Engineer: The target is BolA, a cell division protein from Gammaproteobacteria. The site is a helical face with the loops and strand beside it, and the binder is a 71-residue minibinder.

Target sequence: MSPAEILQILQSEAPEVNWTVDGDGYKYQVHAVGDVFSGLNAVKRQQFVYQLLNPYIADGRIHAVTIVAQTPAEHSGA

Starting binder: SEQEEREERSVREQVRQFIELTKEFGFVDKPDAFDEMKNNVARTIARQLSERAARRFKELASEAYRELRAQ

Predicted structure:
């Protein structure tokens, strides 16, 4: 899969989140910024993102993904 | 300290949640997927709590995973 295809899936599934996806077609970096993460601990944030990608991880189209999930405040450092 | 005690309670709760997530996603028999998700969670813990808490999480999660696989 390309980073653009992953981005399109994430934007479609969770349009309230600001997504950035980079990668080389095998390993990907996903950055998520959204108010939905407010009040969520680290595991719950990972659950949110992994649930959206799990069909592709399970069938081998995504091999490795690093995830950073932040609120807008955490992202801006304000 | 109270801060360290709060961090330890949070880390242990997150380890419990993480092991349930590992089961939910079918990663019990997929150590590479488990390690990758563990490292993703630890990075967030480092930002939310501390580097010490992130290391503690990885230690406890790895131990719990070994116990889970031994079943």
């Amino acid at each position: 899969m390309s980073p653009a295809e992953i981005l399109q899936i994430l934007q479609s599934e969770a349009p309230e989140v600001n997504w950035t996806v980079d990668g080389d077609g095998y390993k990907y970096q996903v950055h998520a910024v959204g108010d939905v993460f407010s009040g969520l601990n680290a595991v719950k944030r990972q659950q949110f993102v992994y649930q959206l990608l799990n069909p592709y991880i399970a069938d081998g189209r995504i091999h490795a993904v690093t995830i950073v999930a932040q609120t807008p405040a955490e992202h801006s450092g304000a | 300290s109270e801060q360290e005690e709060r961090e330890e309670r949070s880390v242990r709760e997150q380890v419990r949640q993480f092991i349930e997530l590992t089961k939910e996603f079918g990663f019990v028999d997929k150590p590479d997927a488990f390690d990758e998700m563990k490292n993703n969670v630890a990075r967030t813990i480092a930002r939310q709590l501390s580097e010490r808490a992130a290391r503690r999480f990885k230690e406890l999660a790895s131990e719990a995973y070994r116990e889970l696989r031994a079943q």

Analyst: The structures here are computed, so every effect on binding is a prediction rather than a measurement. The binder's first helix lies along the target from Asn41 to Asn54. Its second meets target Ala42 and the strand from Ala64 to Ile67.

Engineer: What does Phe18Ile/Phe25Leu do? In the first helix, Phe18 touches target Val43, and Phe25 touches target Tyr50, Gln51 and Asn54.

Analyst: Predicted affinity is far higher, and this variant becomes the parent. Ile18 only grazes Val43. Leu25 stays against Tyr50 and Asn54, its backbone hydrogen-bonding to the latter, while binder Glu24 gains hydrogen bonds to target Gln47 and Gln51. Smaller side chains may let the helix settle better, though neither replacement can be credited alone.

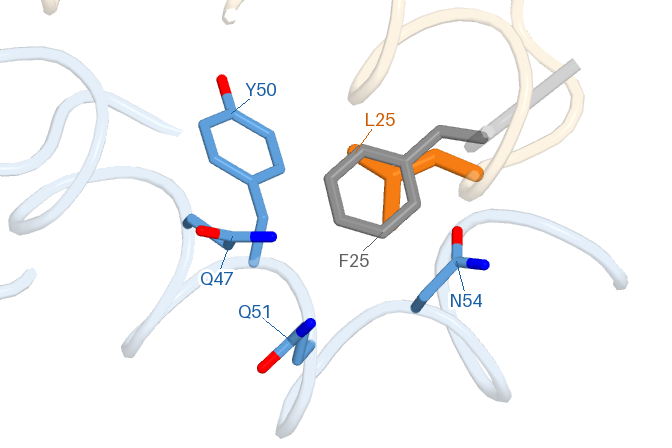
Phe25Leu, with the old side chain gray, the new one orange, and target Gln47, Tyr50, Gln51 and Asn54 blue. Each close-up shows one of several predicted models, with close polar atoms joined by dashes; the text counts only contacts that most of the models share.

Engineer: In the second helix, Met37 rests against target Tyr50. What about Met37Leu?

Analyst: Predicted affinity is about the same, so the parent stays. Leucine also meets Tyr50, suggesting that either hydrophobic side chain suits the ring.

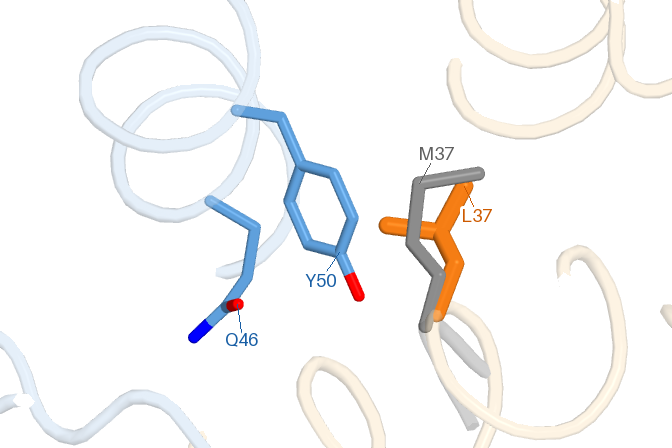
Met37Leu beside target Gln46 and Tyr50.

Engineer: And Glu24Gln/Glu36Asp? Glu24 bonds to target Gln47 and Gln51. Glu36 touches target Ala64 and Val65 and hydrogen-bonds to the Val65 backbone.

Analyst: There is little change in predicted affinity, and neither is kept. Gln24 retains the Gln47 bond, the shorter Asp36 only brushes the strand, and the backbone of binder Met37 gains a bond to target Tyr50. The lost bonds may be dispensable, or offset by that gain.

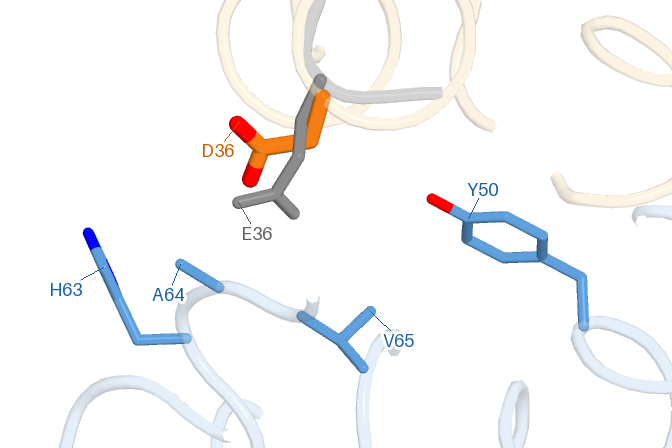
Glu36Asp with target Tyr50, His63, Ala64 and Val65.

Engineer: Glu36Phe/Gln48Asp changes that strand contact along with Gln48, which hydrogen-bonds to the backbone of target Leu40 and Ala42. What happens?

Analyst: The variant has far lower predicted affinity. Phe36 touches only target Ala64, and Asp48 loses the backbone bonds and sits near target Glu74. Lost hydrogen bonds and charge repulsion could both contribute.

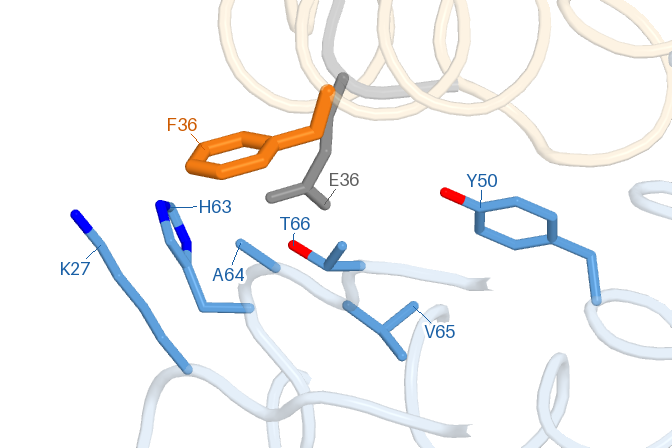
Glu36Phe near target Tyr50, Ala64, Val65 and Thr66.

Engineer: How does Leu25Arg/Glu36Gln fare? Leu25 lies against target Tyr50 and Asn54, and Glu36 against the strand.

Analyst: Predicted affinity is far lower. Arg25 keeps Tyr50 but loses Asn54, and Gln36 loses target Val65. Hydrogen bonds from binder Glu24 to target Gln51 and binder Asn40 to target Tyr50 also disappear. A long, charged side chain may fit leucine's place poorly, but its effect is not isolated.

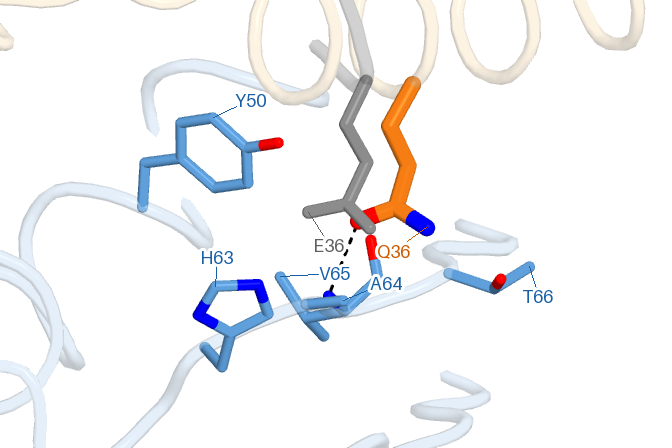
Glu36Gln with target Tyr50, Ala64, Val65 and Thr66.

Engineer: Consider Met37Leu/Val41Ala. Met37 meets target Tyr50, and Val41 sits among target Ala42, Val43 and Gln46.

Analyst: Predicted affinity hardly moves, and the parent stands. Leu37 keeps Tyr50, while Ala41 scarcely reaches its neighbours. New contacts from binder Gln17 to target Lys44 and binder Phe57 to target Val43 may compensate.

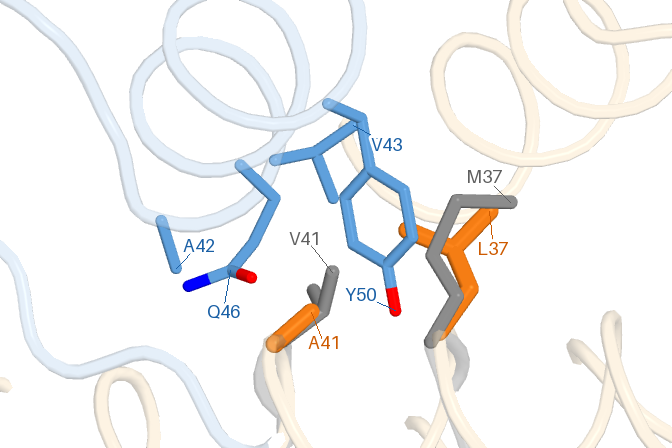
Met37Leu/Val41Ala among target Ala42, Val43, Gln46 and Tyr50.

Engineer: What about Leu21His/Asn40Val? Leu21 touches target Gln47. Asn40 contacts target Gln46, Thr66 and Ile67, and hydrogen-bonds to Tyr50 and the backbone of Val65 and Ile67.

Analyst: That pair gives far lower predicted affinity. His21 touches Gln47 and Tyr50, and binder Glu24 loses its bonds to the target glutamines. Val40 makes only faint contact. Valine has no amide to pair with the strand's backbone, which probably explains part of the loss.

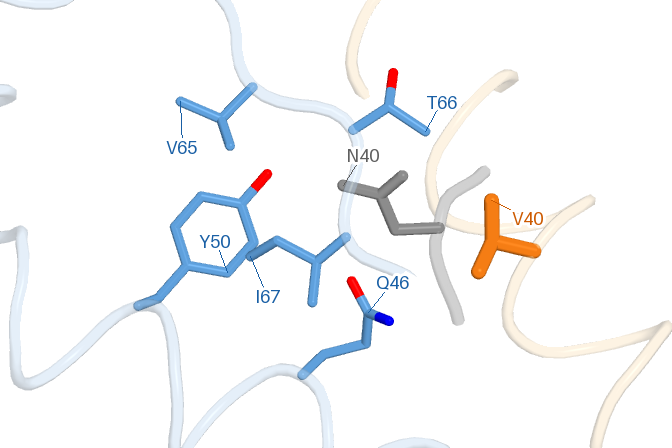
Asn40Val facing target Gln46, Tyr50, Val65, Thr66 and Ile67.

Engineer: Gln48Arg replaces the glutamine that bonds to target Leu40 and Ala42. Does it matter?

Analyst: Predicted affinity stays level, so it is not kept. Arg48 retains the Leu40 bond and forms a salt bridge with target Glu74, but lies against target Arg45. Attraction and repulsion may cancel.

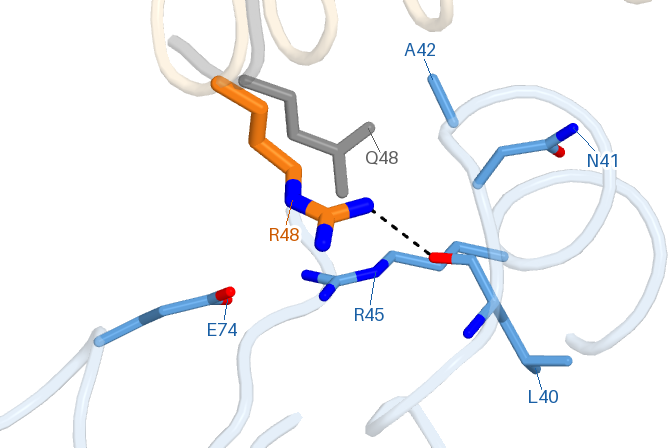
Gln48Arg with target Leu40, Ala42, Arg45 and Glu74.

Engineer: Binder Arg47 lightly brushes target Val68 and Gln70. What does Arg47Gln do?

Analyst: It leaves predicted affinity essentially unchanged, and the parent stays. Gln47 has no persistent target contact, so this position appears to contribute little.

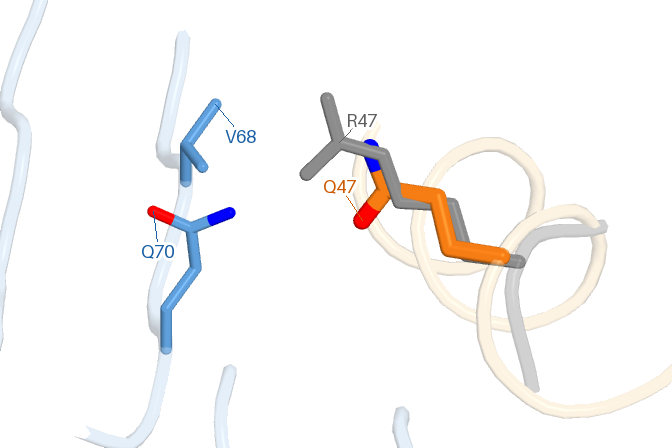
Arg47Gln near target Val68 and Gln70.

Engineer: And Gln48Glu, putting an acid where the amide bonds to the target backbone?

Analyst: Predicted affinity is similar, and glutamine stays. Glu48 trades the backbone bonds for a salt bridge with target Arg45, but is close to target Glu74. Either charge seems to find both a partner and an opponent here.

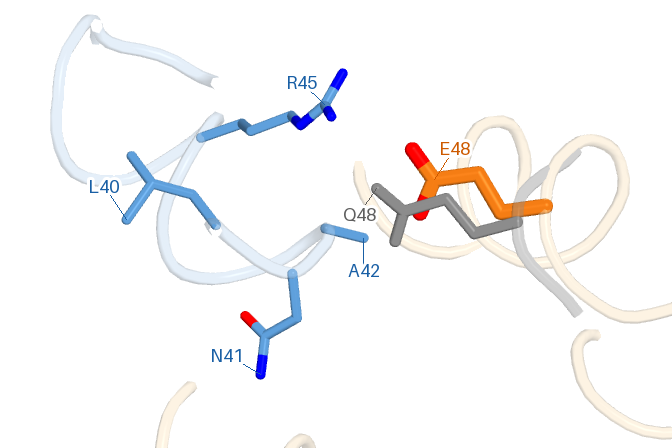
Gln48Glu beside target Leu40, Asn41, Ala42 and Arg45.

Engineer: Met37Trp/Gln48Tyr puts rings at the contacts with target Tyr50 and with target Leu40 and Ala42. What follows?

Analyst: Far lower predicted affinity. Trp37 spreads across target Gln46, Gln47 and Tyr50, while Tyr48 bonds to target Gln70 and touches Glu74. Binder Glu24 loses its hydrogen bonds, and binder Leu25 loses Tyr50. The added bulk may displace the first helix, though the replacements cannot be judged separately.

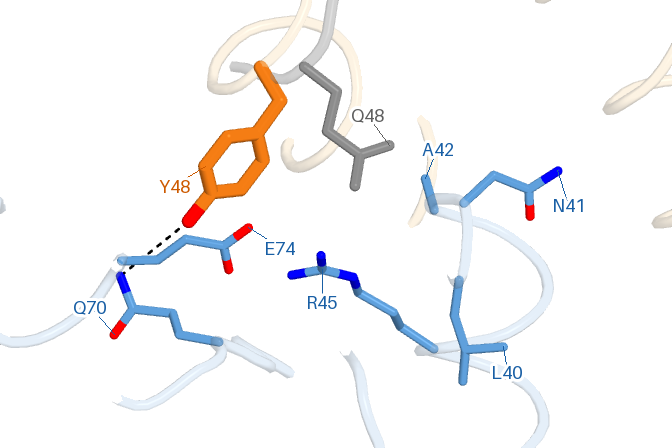
Gln48Tyr with target Leu40, Ala42, Arg45, Gln70 and Glu74.

Engineer: How about Gln48Met, with a nonpolar side chain replacing the amide at target Leu40 and Ala42?

Analyst: Predicted affinity is higher, making this the new parent. Met48 lies against target Asn41, Ala42 and Arg45. Binder Thr44 gains a hydrogen bond to target Gln46, which binder Asn40 no longer touches. Flexible, uncharged methionine probably covers this patch without being repelled by either nearby charge.

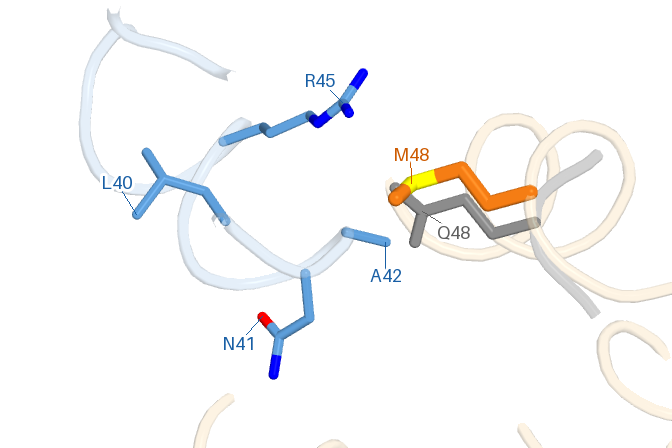
Gln48Met among target Leu40, Asn41, Ala42 and Arg45.

Engineer: What does Ile18Arg/Asn40Asp do? Ile18 grazes target Val43, and Asn40 bonds to target Tyr50 and the strand.

Analyst: Predicted affinity is far lower than the parent's. The variant cannot be placed reliably on the target, so its contacts offer no explanation.

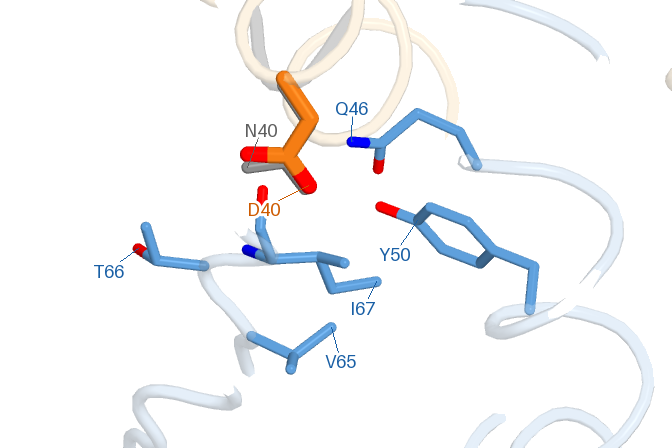
Asn40Asp, overlaid on the parent's pose, with target Tyr50, Val65, Thr66 and Ile67.

Engineer: Leu21 rests on target Gln47. How does Leu21Tyr compare?

Analyst: It has lower predicted affinity. Tyr21 reaches target Tyr50 as well as Gln47, but binder Glu24 and Leu25 lose their hydrogen bonds to the target. The histidine variant shows the same losses, suggesting that a ring here crowds the neighbouring contacts.

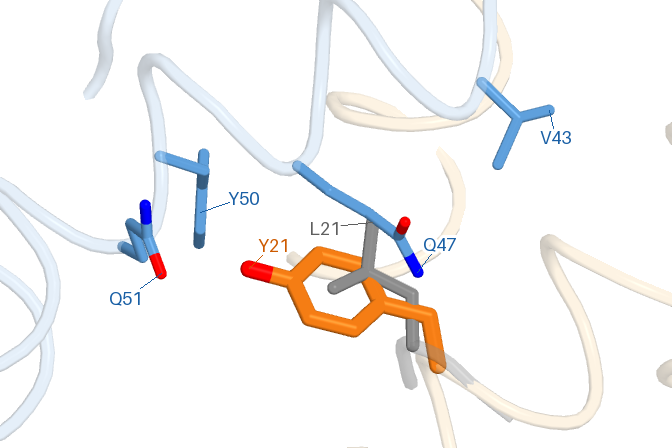
Leu21Tyr beside target Val43, Gln47, Tyr50 and Gln51.

Engineer: And Asn40Asp alone, at the residue bonding to target Tyr50, Val65 and Ile67?

Analyst: Predicted affinity comes out lower. Asp40 still touches target Thr66 and Ile67, but only the Ile67 hydrogen bond survives, and binder Glu36 also loses its bond to Val65. Aspartate has asparagine's shape but is charged and cannot donate a side-chain hydrogen bond, so the strand probably prefers the amide.

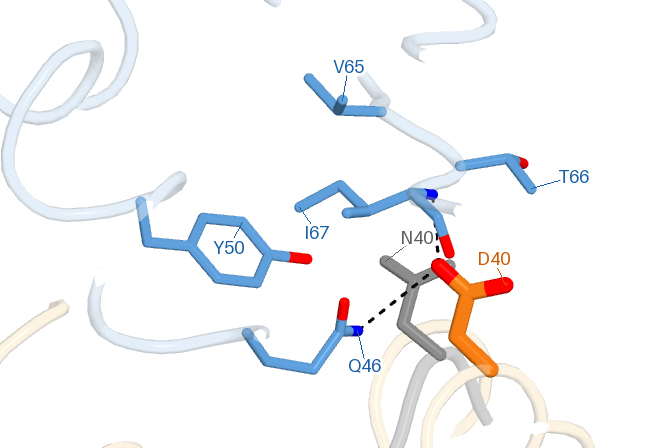
Asn40Asp facing target Gln46, Tyr50, Val65, Thr66 and Ile67.

Engineer: Take Glu36Ser/Met48Glu. Glu36 meets target Ala64 and Val65, and Met48 covers target Asn41, Ala42 and Arg45.

Analyst: Together they lower predicted affinity. Ser36 keeps the Val65 backbone bond without the surrounding contact. Glu48 pairs with Arg45 near target Glu74, and binder Thr44 loses its bond to target Gln46. Reduced packing at either position could be responsible.

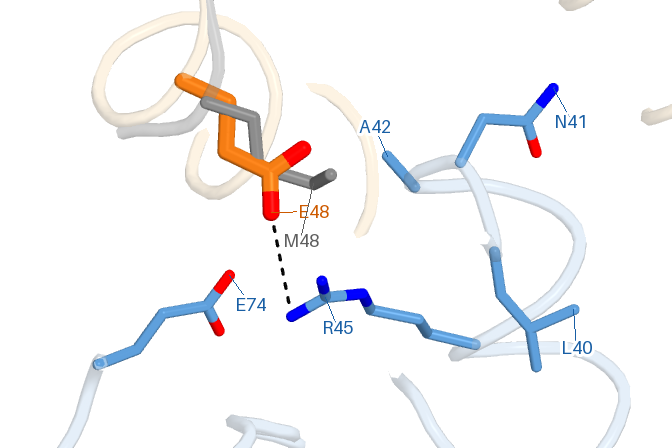
Met48Glu with target Asn41, Ala42, Arg45 and Glu74.

Engineer: What about Glu36Asn/Met48Gln, at those same contacts?

Analyst: Predicted affinity roughly matches that of the parent, which stays. Asn36 touches target Ala64 and bonds to target Tyr50 and the Val65 backbone, while Gln48 regains its original backbone bonds. Since methionine alone is favored over glutamine, Asn36 may make up the difference.

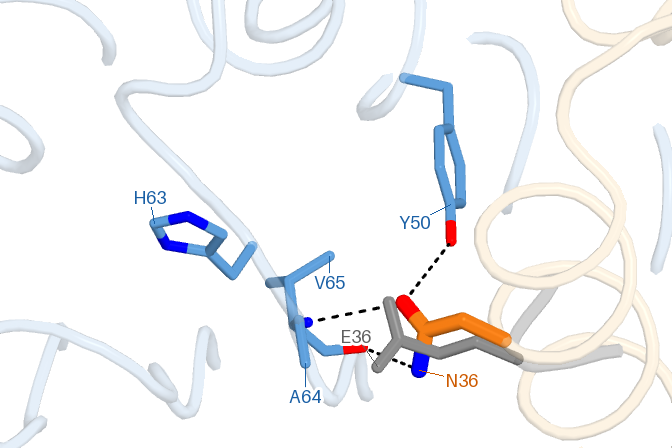
Glu36Asn near target Tyr50, His63, Ala64 and Val65.

Engineer: And Gln17Met/Asn40Leu? Gln17 hydrogen-bonds to target Asn41 and touches Val43, while Asn40 bonds to target Tyr50 and the strand.

Analyst: Here predicted affinity is far lower. Met17 contacts target Asn41, Val43 and Lys44 without the hydrogen bond, and Leu40 touches only target Thr66. Losing the Asn40 amide is a likely cause, in line with the other replacements there, although Met17 may contribute.

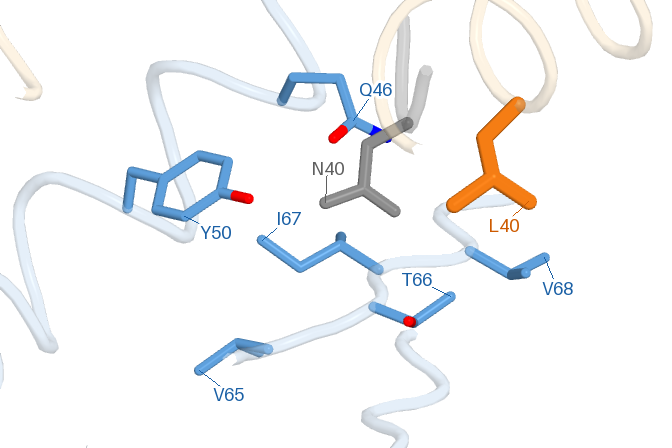
Asn40Leu beside target Tyr50, Val65, Thr66 and Ile67.

Engineer: How does Glu36Phe/Arg47Ser fare? Glu36 bonds to the backbone of target Val65, and Arg47 just brushes target Val68.

Analyst: Predicted affinity ends up far lower. Phe36 touches target Ala64 and Val65 without the hydrogen bond, and Ser47 has no lasting contact. Binder Thr44, Ile45 and Met48 also lose interactions. Both Phe36 variants fare badly, so the ring is the likelier cause, but it is never tested alone.

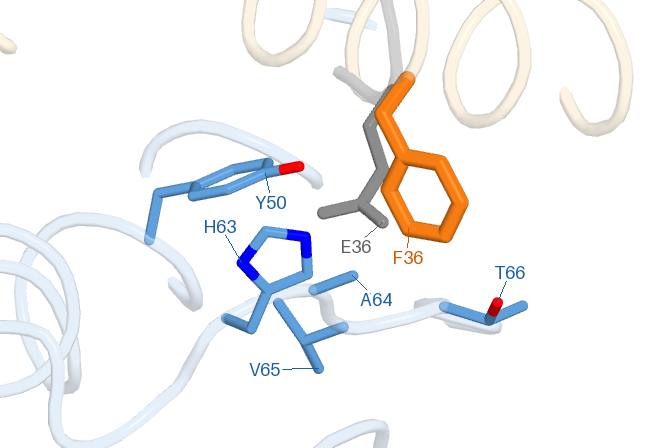
Glu36Phe with target Tyr50, Ala64, Val65 and Thr66.

Engineer: Which design is best overall?

Analyst: The one carrying Phe18Ile/Phe25Leu/Gln48Met, with far higher predicted affinity than the start and a confidently modelled interface.

Final binder: SEQEEREERSVREQVRQIIELTKELGFVDKPDAFDEMKNNVARTIARMLSERAARRFKELASEAYRELRAQ

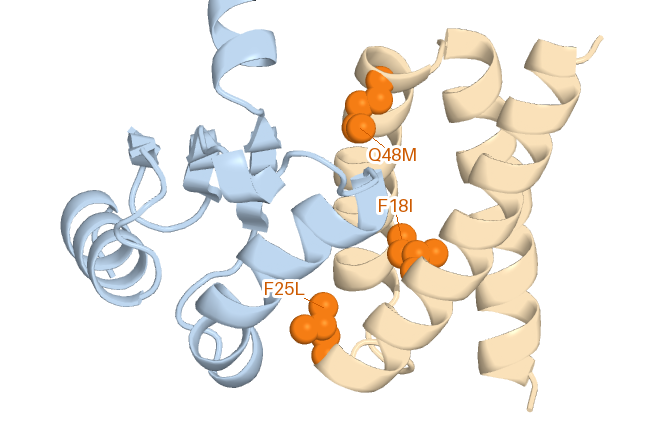
The final complex, with the target pale blue, the binder pale orange and the Phe18Ile/Phe25Leu/Gln48Met side chains as orange spheres.

Engineer: What does this target want from a binder?

Analyst: Along the target strand, the predictions favor polar side chains. The clearest case is binder Asn40, whose amide bonds to the backbone of target Val65 and Ile67. Binder position 36 suits glutamate, with aspartate or asparagine tolerated in paired replacements.

Along the target helix, they favor moderate, aliphatic side chains: binder Leu21 against target Gln47, Leu25 against target Tyr50 and Asn54 in combination with binder Ile18, and methionine or leucine at binder position 37. These appear to leave room for binder Glu24 to reach the target glutamines. At binder position 48 they favor methionine, while a charge between target Arg45 and Glu74 brings no predicted gain.

They argue against replacing Asn40 or putting a ring at binder position 21. On the weaker evidence of paired replacements, they also discourage Phe36, Arg25, and Trp37 with Tyr48 in the binder.